The target was a DUF465 domain-containing protein from Alcanivoracaceae.

Target sequence: MLGEIHSIHHEFPEHHARIDDLARSDPGFRSQIQEHDKLDKRIRGLELRESPIGDEEMEALKRHRLQLKDQILKRLLNGA

Starting nanobody, numbered sequentially along the chain: QVQLQESGGGLVQPGGSLRLSCAASGFTVSTYIMSWVRQAPGEGREWVSDIMSFTGTAFYADSVKGRFTIARDNVKNTLYLLMDSLKSDDTAVYYCARFDGDDDTDYATLYWGQGTQVTVSS

Every structure and every verdict on binding here was computed, not measured.

The first mutant carried p.Phe59Tyr in the binder's CDR2, where the phenylalanine lay against Ala60, Leu61 and His64 of a target helix. The mutation was predicted to be harmful, and the starting nanobody remained the working design. No reliable model of the complex emerged, but tyrosine adds only a hydroxyl, which may have been costly to bury against this largely nonpolar patch.

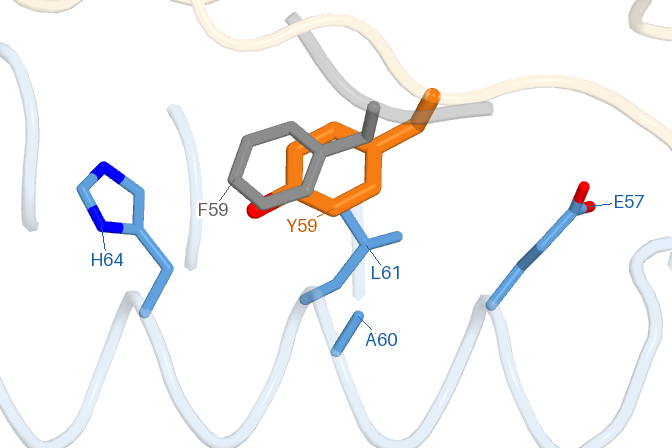
The p.Phe59Tyr site, with the old side chain in gray, the new one in orange, and target Glu57, Ala60, Leu61 and His64 in blue. In every panel, a dashed line is a polar contact in that particular model; some don't hold up in repeat predictions, and the text doesn't count them.

In CDR3, p.Tyr107Arg replaced a ring that grazed target Gly45, Leu48 and Arg49. It was predicted to be harmful. The arginine could not be placed with confidence, though a positive charge would plausibly be unwelcome beside the target's Arg44 and Arg49.

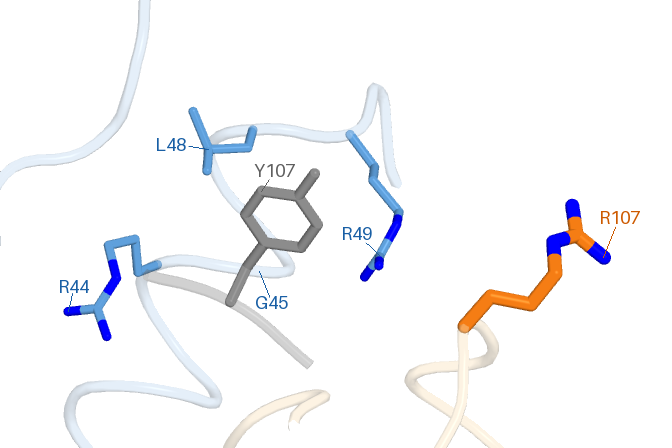
The p.Tyr107Arg mutant laid onto the earlier pose, near target Arg44, Gly45, Leu48 and Arg49.

The mutation p.Phe54Thr shrank a CDR2 side chain that rested on target Gln34. The prediction was that it would be harmful. The binding geometry became uncertain, perhaps because threonine could not cover the helix surface as a broad ring did.

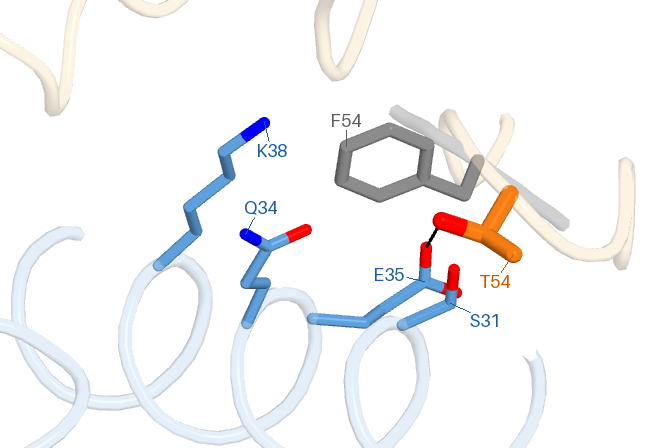
The p.Phe54Thr site beside target Ser31, Gln34, Glu35 and Lys38.

Ser35 in CDR1 formed a hydrogen bond with target Arg42, and p.Ser35Tyr put a much larger residue there. This was predicted to be harmful and gave no dependable pose. Although tyrosine has a hydroxyl too, it holds it much farther out, so the ring probably crowded the arginine.

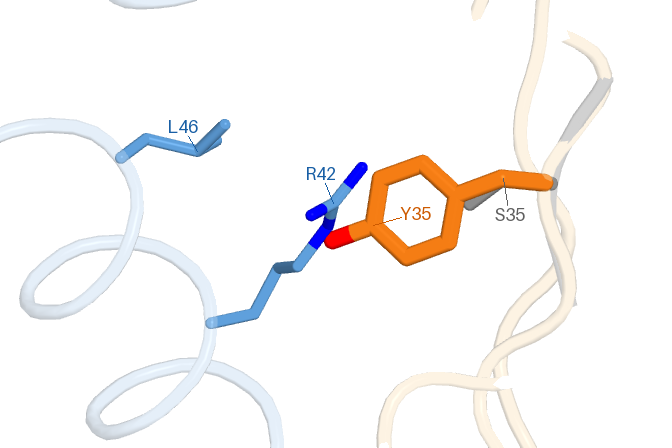
The p.Ser35Tyr mutant laid onto the earlier pose, with target Arg42 and Leu46.

Next, p.Phe99Trp enlarged the CDR3 ring that leaned on target Lys41 and Arg42. A harmful effect was predicted. The new contacts could not be read reliably, so a poor fit of the wider ring remained a conjecture.

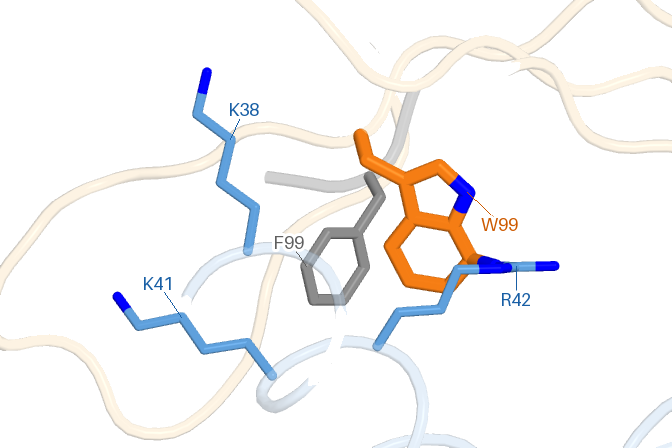
The p.Phe99Trp site with target Lys38, Lys41 and Arg42.

With p.Asp102Gln, a CDR3 aspartate that only brushed target Lys41 became a neutral amide. The change was predicted to be harmful and left the pose unresolved. Charges attract without close contact, so the aspartate may have contributed simply by lying near a basic surface.

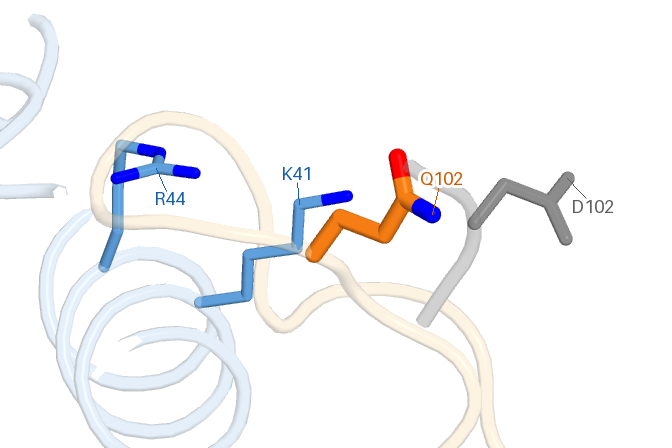
The p.Asp102Gln mutant overlaid on the earlier pose, near target Lys41 and Arg44.

Nearby, p.Thr105Lys altered another CDR3 residue in marginal contact with target Lys41. It too was predicted to be harmful. There was no trustworthy complex to inspect, but repulsion between the two lysines was a reasonable explanation.

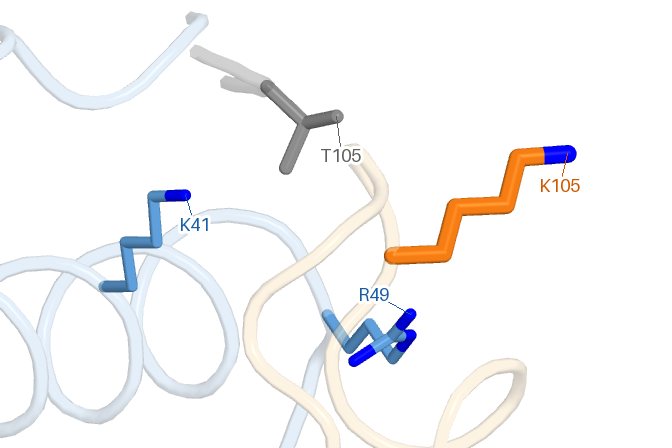
The p.Thr105Lys mutant overlaid on the earlier pose, with target Lys41 and Arg49.

The CDR1 mutation p.Ile33Trp replaced an isoleucine nestled against target Lys38 and Arg42. This mutant came out as harmful in the prediction, with its placement in doubt. Lysine and arginine have long hydrocarbon stems, which probably accommodated a compact aliphatic partner better than a bulky indole.

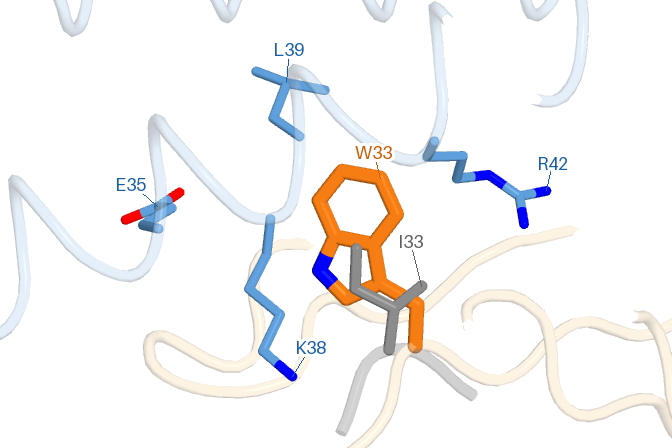
The p.Ile33Trp site among target Glu35, Lys38, Leu39 and Arg42.

Met52 in CDR2 reached across target Glu35, Leu39 and His64. Its replacement, p.Met52His, was predicted to be harmful. No convincing pose resulted; a shorter, more polar and stiffer side chain may have been unable to follow the surface that methionine covered.

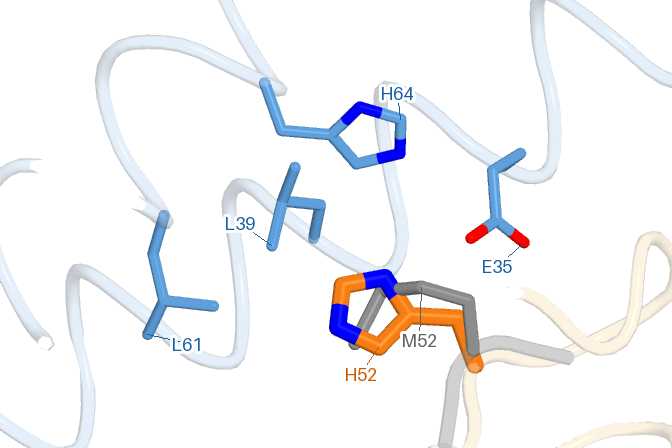
The p.Met52His site with target Glu35, Leu39, Leu61 and His64.

The mutation p.Ala108Gly removed a methyl group from a CDR3 residue that made a backbone hydrogen bond with target Arg49. It was predicted to be helpful and entered the working design. The glycine no longer made that bond and only skimmed target Lys41, so its own contacts did not explain the gain. Glycine can adopt backbone angles unfavorable to other residues, which may have let the loop settle better.

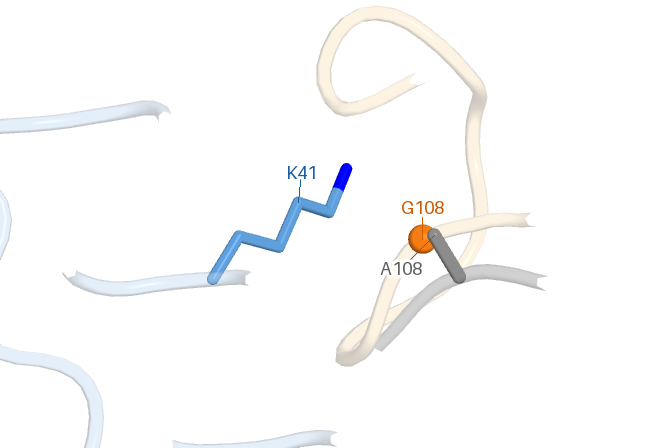
The p.Ala108Gly site and target Lys41.

On that background, p.Met52Phe put an aromatic ring in place of the methionine touching target Glu35, Leu39 and His64. The predicted effect was harmful. Phenylalanine kept the first two contacts but exchanged His64 for Leu61. Since histidine had also fared poorly, this spot seemed to prefer a flexible chain to a flat ring.

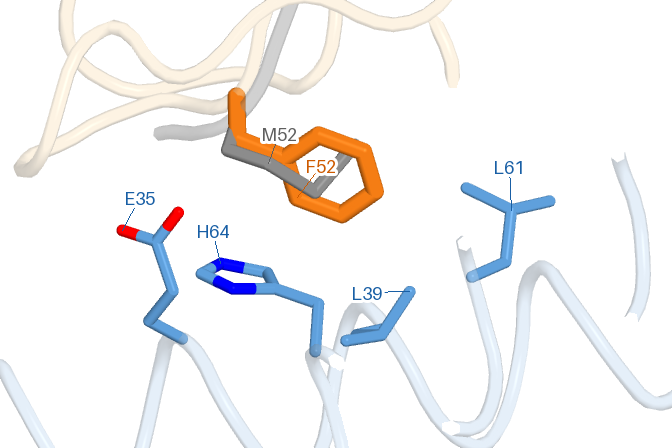
The p.Met52Phe site with target Glu35, Leu39, Leu61 and His64.

Asp50 in CDR2 formed a salt bridge with target Arg42, and p.Asp50Glu lengthened it by one methylene. This was predicted to be helpful and joined Gly108 in the working design. Glutamate preserved the bridge and also lay against the arginine, suggesting that the extra reach added packing without sacrificing the charge pair.

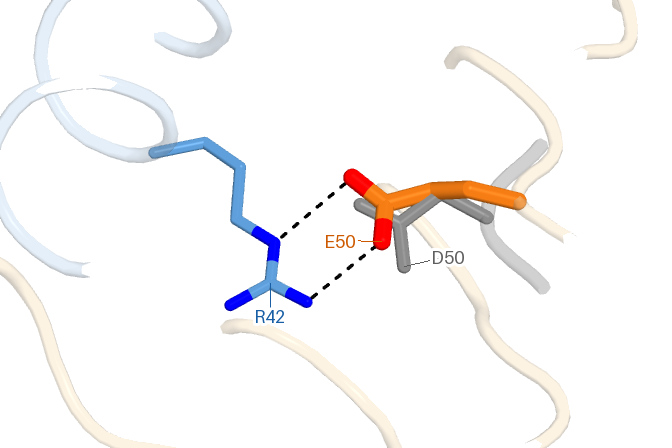
The p.Asp50Glu site and target Arg42.

By this stage, binder Thr105 made a backbone hydrogen bond with target Lys41. Trimming its methyl group through p.Thr105Ser was predicted to be harmless, with no clear gain, so threonine stayed. Serine kept the bond, and binder Tyr107 picked up contact with target Arg44. A small, neutral, polar residue appeared sufficient here.

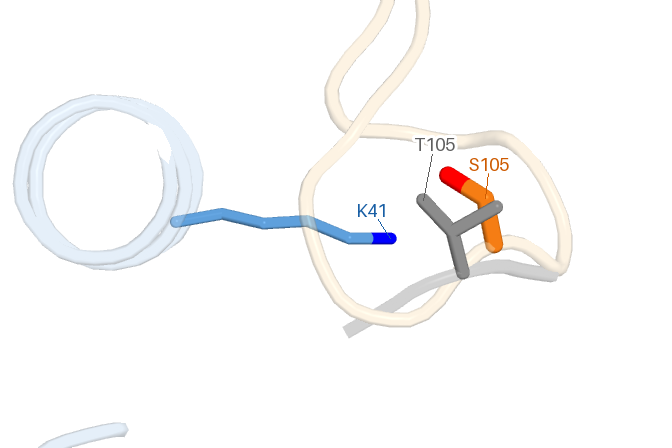
The p.Thr105Ser site and target Lys41.

The mutation p.Gly108Glu added an acidic side chain where glycine had lightly touched target Lys41 and Arg49. It was predicted to be harmful. Glutamate formed a salt bridge with target Lys38, but the binder lost its Asp103 bridge to Lys41 and the backbone hydrogen bonds from Thr31 to Lys38 and Asp106 to Arg44. Making room for the side chain probably shifted the loop, costing more than the new pair returned.

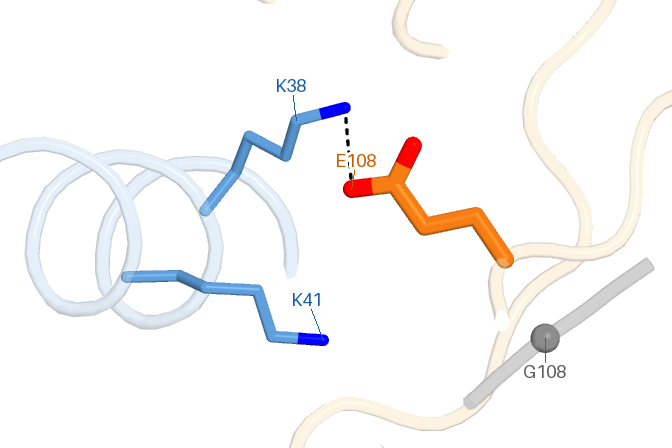
The p.Gly108Glu site near target Lys38 and Lys41, with the old binder laid onto the new pose.

In CDR2, p.Thr55Lys replaced a threonine hydrogen-bonded to target Glu35. It was predicted to be harmless but no better, and was not kept. Despite their opposite charges, the lysine scarcely met Glu35. Elsewhere, binder Asp102 gained a salt bridge with target Lys38, possibly offsetting the lost bond.

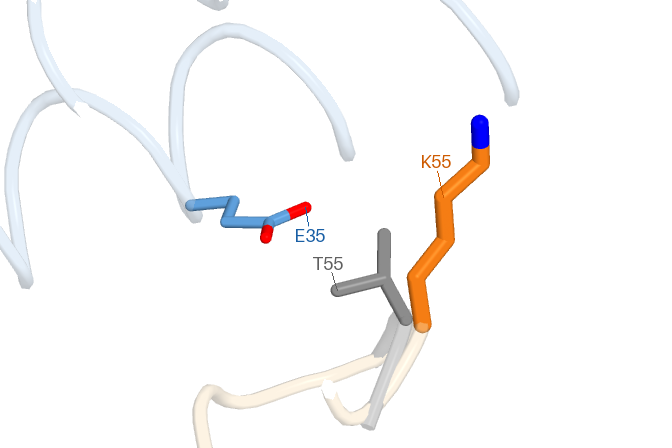
The p.Thr55Lys site and target Glu35.

With p.Phe59Gly, the side chain covering target Ala60, Leu61 and His64 was removed. This was predicted to be severely harmful, and no credible pose remained. Taken with the tyrosine mutant, it suggested that the patch called for a substantial, wholly nonpolar side chain.

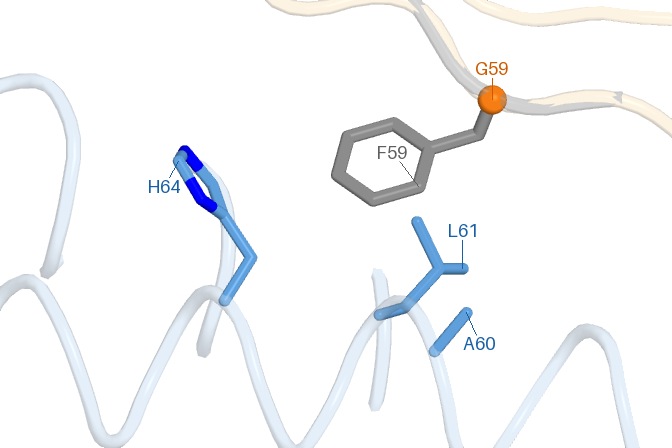
The p.Phe59Gly mutant laid onto the earlier pose, with target Ala60, Leu61 and His64.

The mutation p.Phe99Trp was then tried in the updated working design, where phenylalanine still rested on target Lys41 and Arg42. Again it was predicted to be harmful. This time the contacts were readable: tryptophan kept both partners, but binder Glu50 lost its packing against Arg42, and binder Asp106 its backbone hydrogen bond with Arg44. The larger ring apparently fitted at the expense of other contacts.

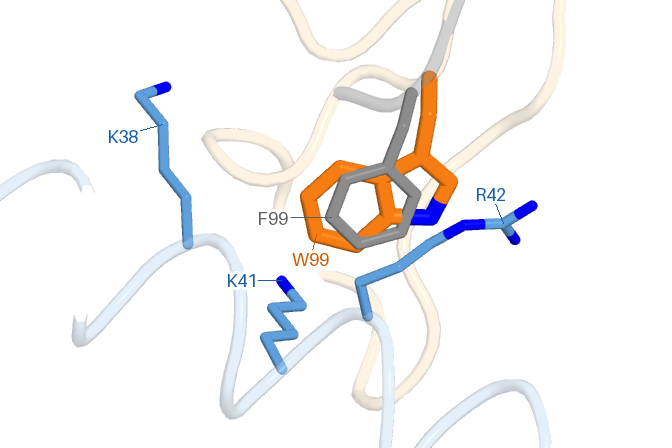
The p.Phe99Trp site beside target Lys38, Lys41 and Arg42.

Ser53 in CDR2 made both backbone and side-chain hydrogen bonds with target Glu35. The mutation p.Ser53Pro was predicted to be helpful and was carried forward. Proline gave up both bonds and sat against Glu35 instead, while binder Asp102 gained a salt bridge with target Lys38. That bridge had also appeared with p.Thr55Lys without a net benefit, so proline may have contributed by holding CDR2 in a suitable shape.

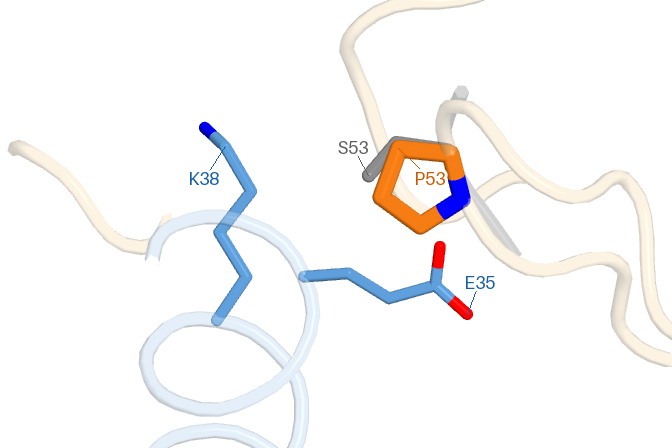
The p.Ser53Pro site with target Glu35 and Lys38.

The best design overall combined p.Asp50Glu, p.Ser53Pro and p.Ala108Gly. It had a confidently modelled interface and was predicted to bind far better than the starting nanobody.

Final sequence: QVQLQESGGGLVQPGGSLRLSCAASGFTVSTYIMSWVRQAPGEGREWVSEIMPFTGTAFYADSVKGRFTIARDNVKNTLYLLMDSLKSDDTAVYYCARFDGDDDTDYGTLYWGQGTQVTVSS

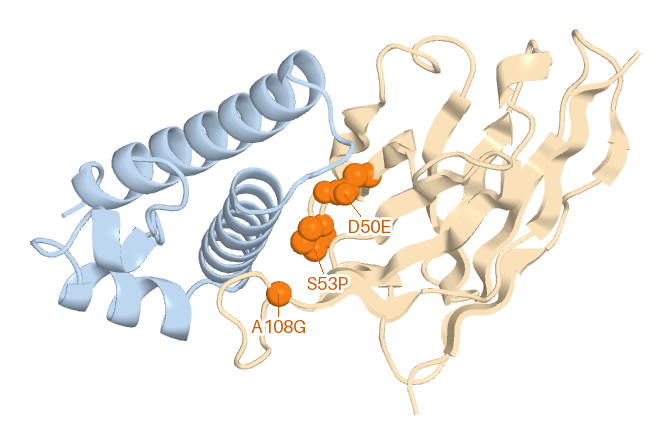
The final complex, with the target in pale blue, the binder in pale orange, and side chains that differ from the start as orange spheres.

Overall, the predictions favored a binder that met the target's basic helix with acidic side chains: Glu50 for Arg42, Asp102 for Lys38 and Asp103 for Lys41. Binder Ile33 and Phe99 supplied nonpolar packing against those same target residues. In CDR2, the preferred side chains were phenylalanine at 59 for target Ala60, Leu61 and His64, flexible methionine at 52 for Glu35, Leu39 and His64, and an aromatic ring at 54 beside Gln34. Loop shape seemed to matter too, with rigid proline favored at binder position 53 and glycine at 108, while positions 55 and 105 allowed some variation.

On the binder, the predictions argued against larger residues at 33, 35 and 99, aromatic rings at 52, a hydroxyl or a missing ring at 59, neutralizing Asp102, and positive charges at 105 or 107. Even an added salt bridge was disfavored when it came at the expense of the existing CDR3 contacts along the target helix.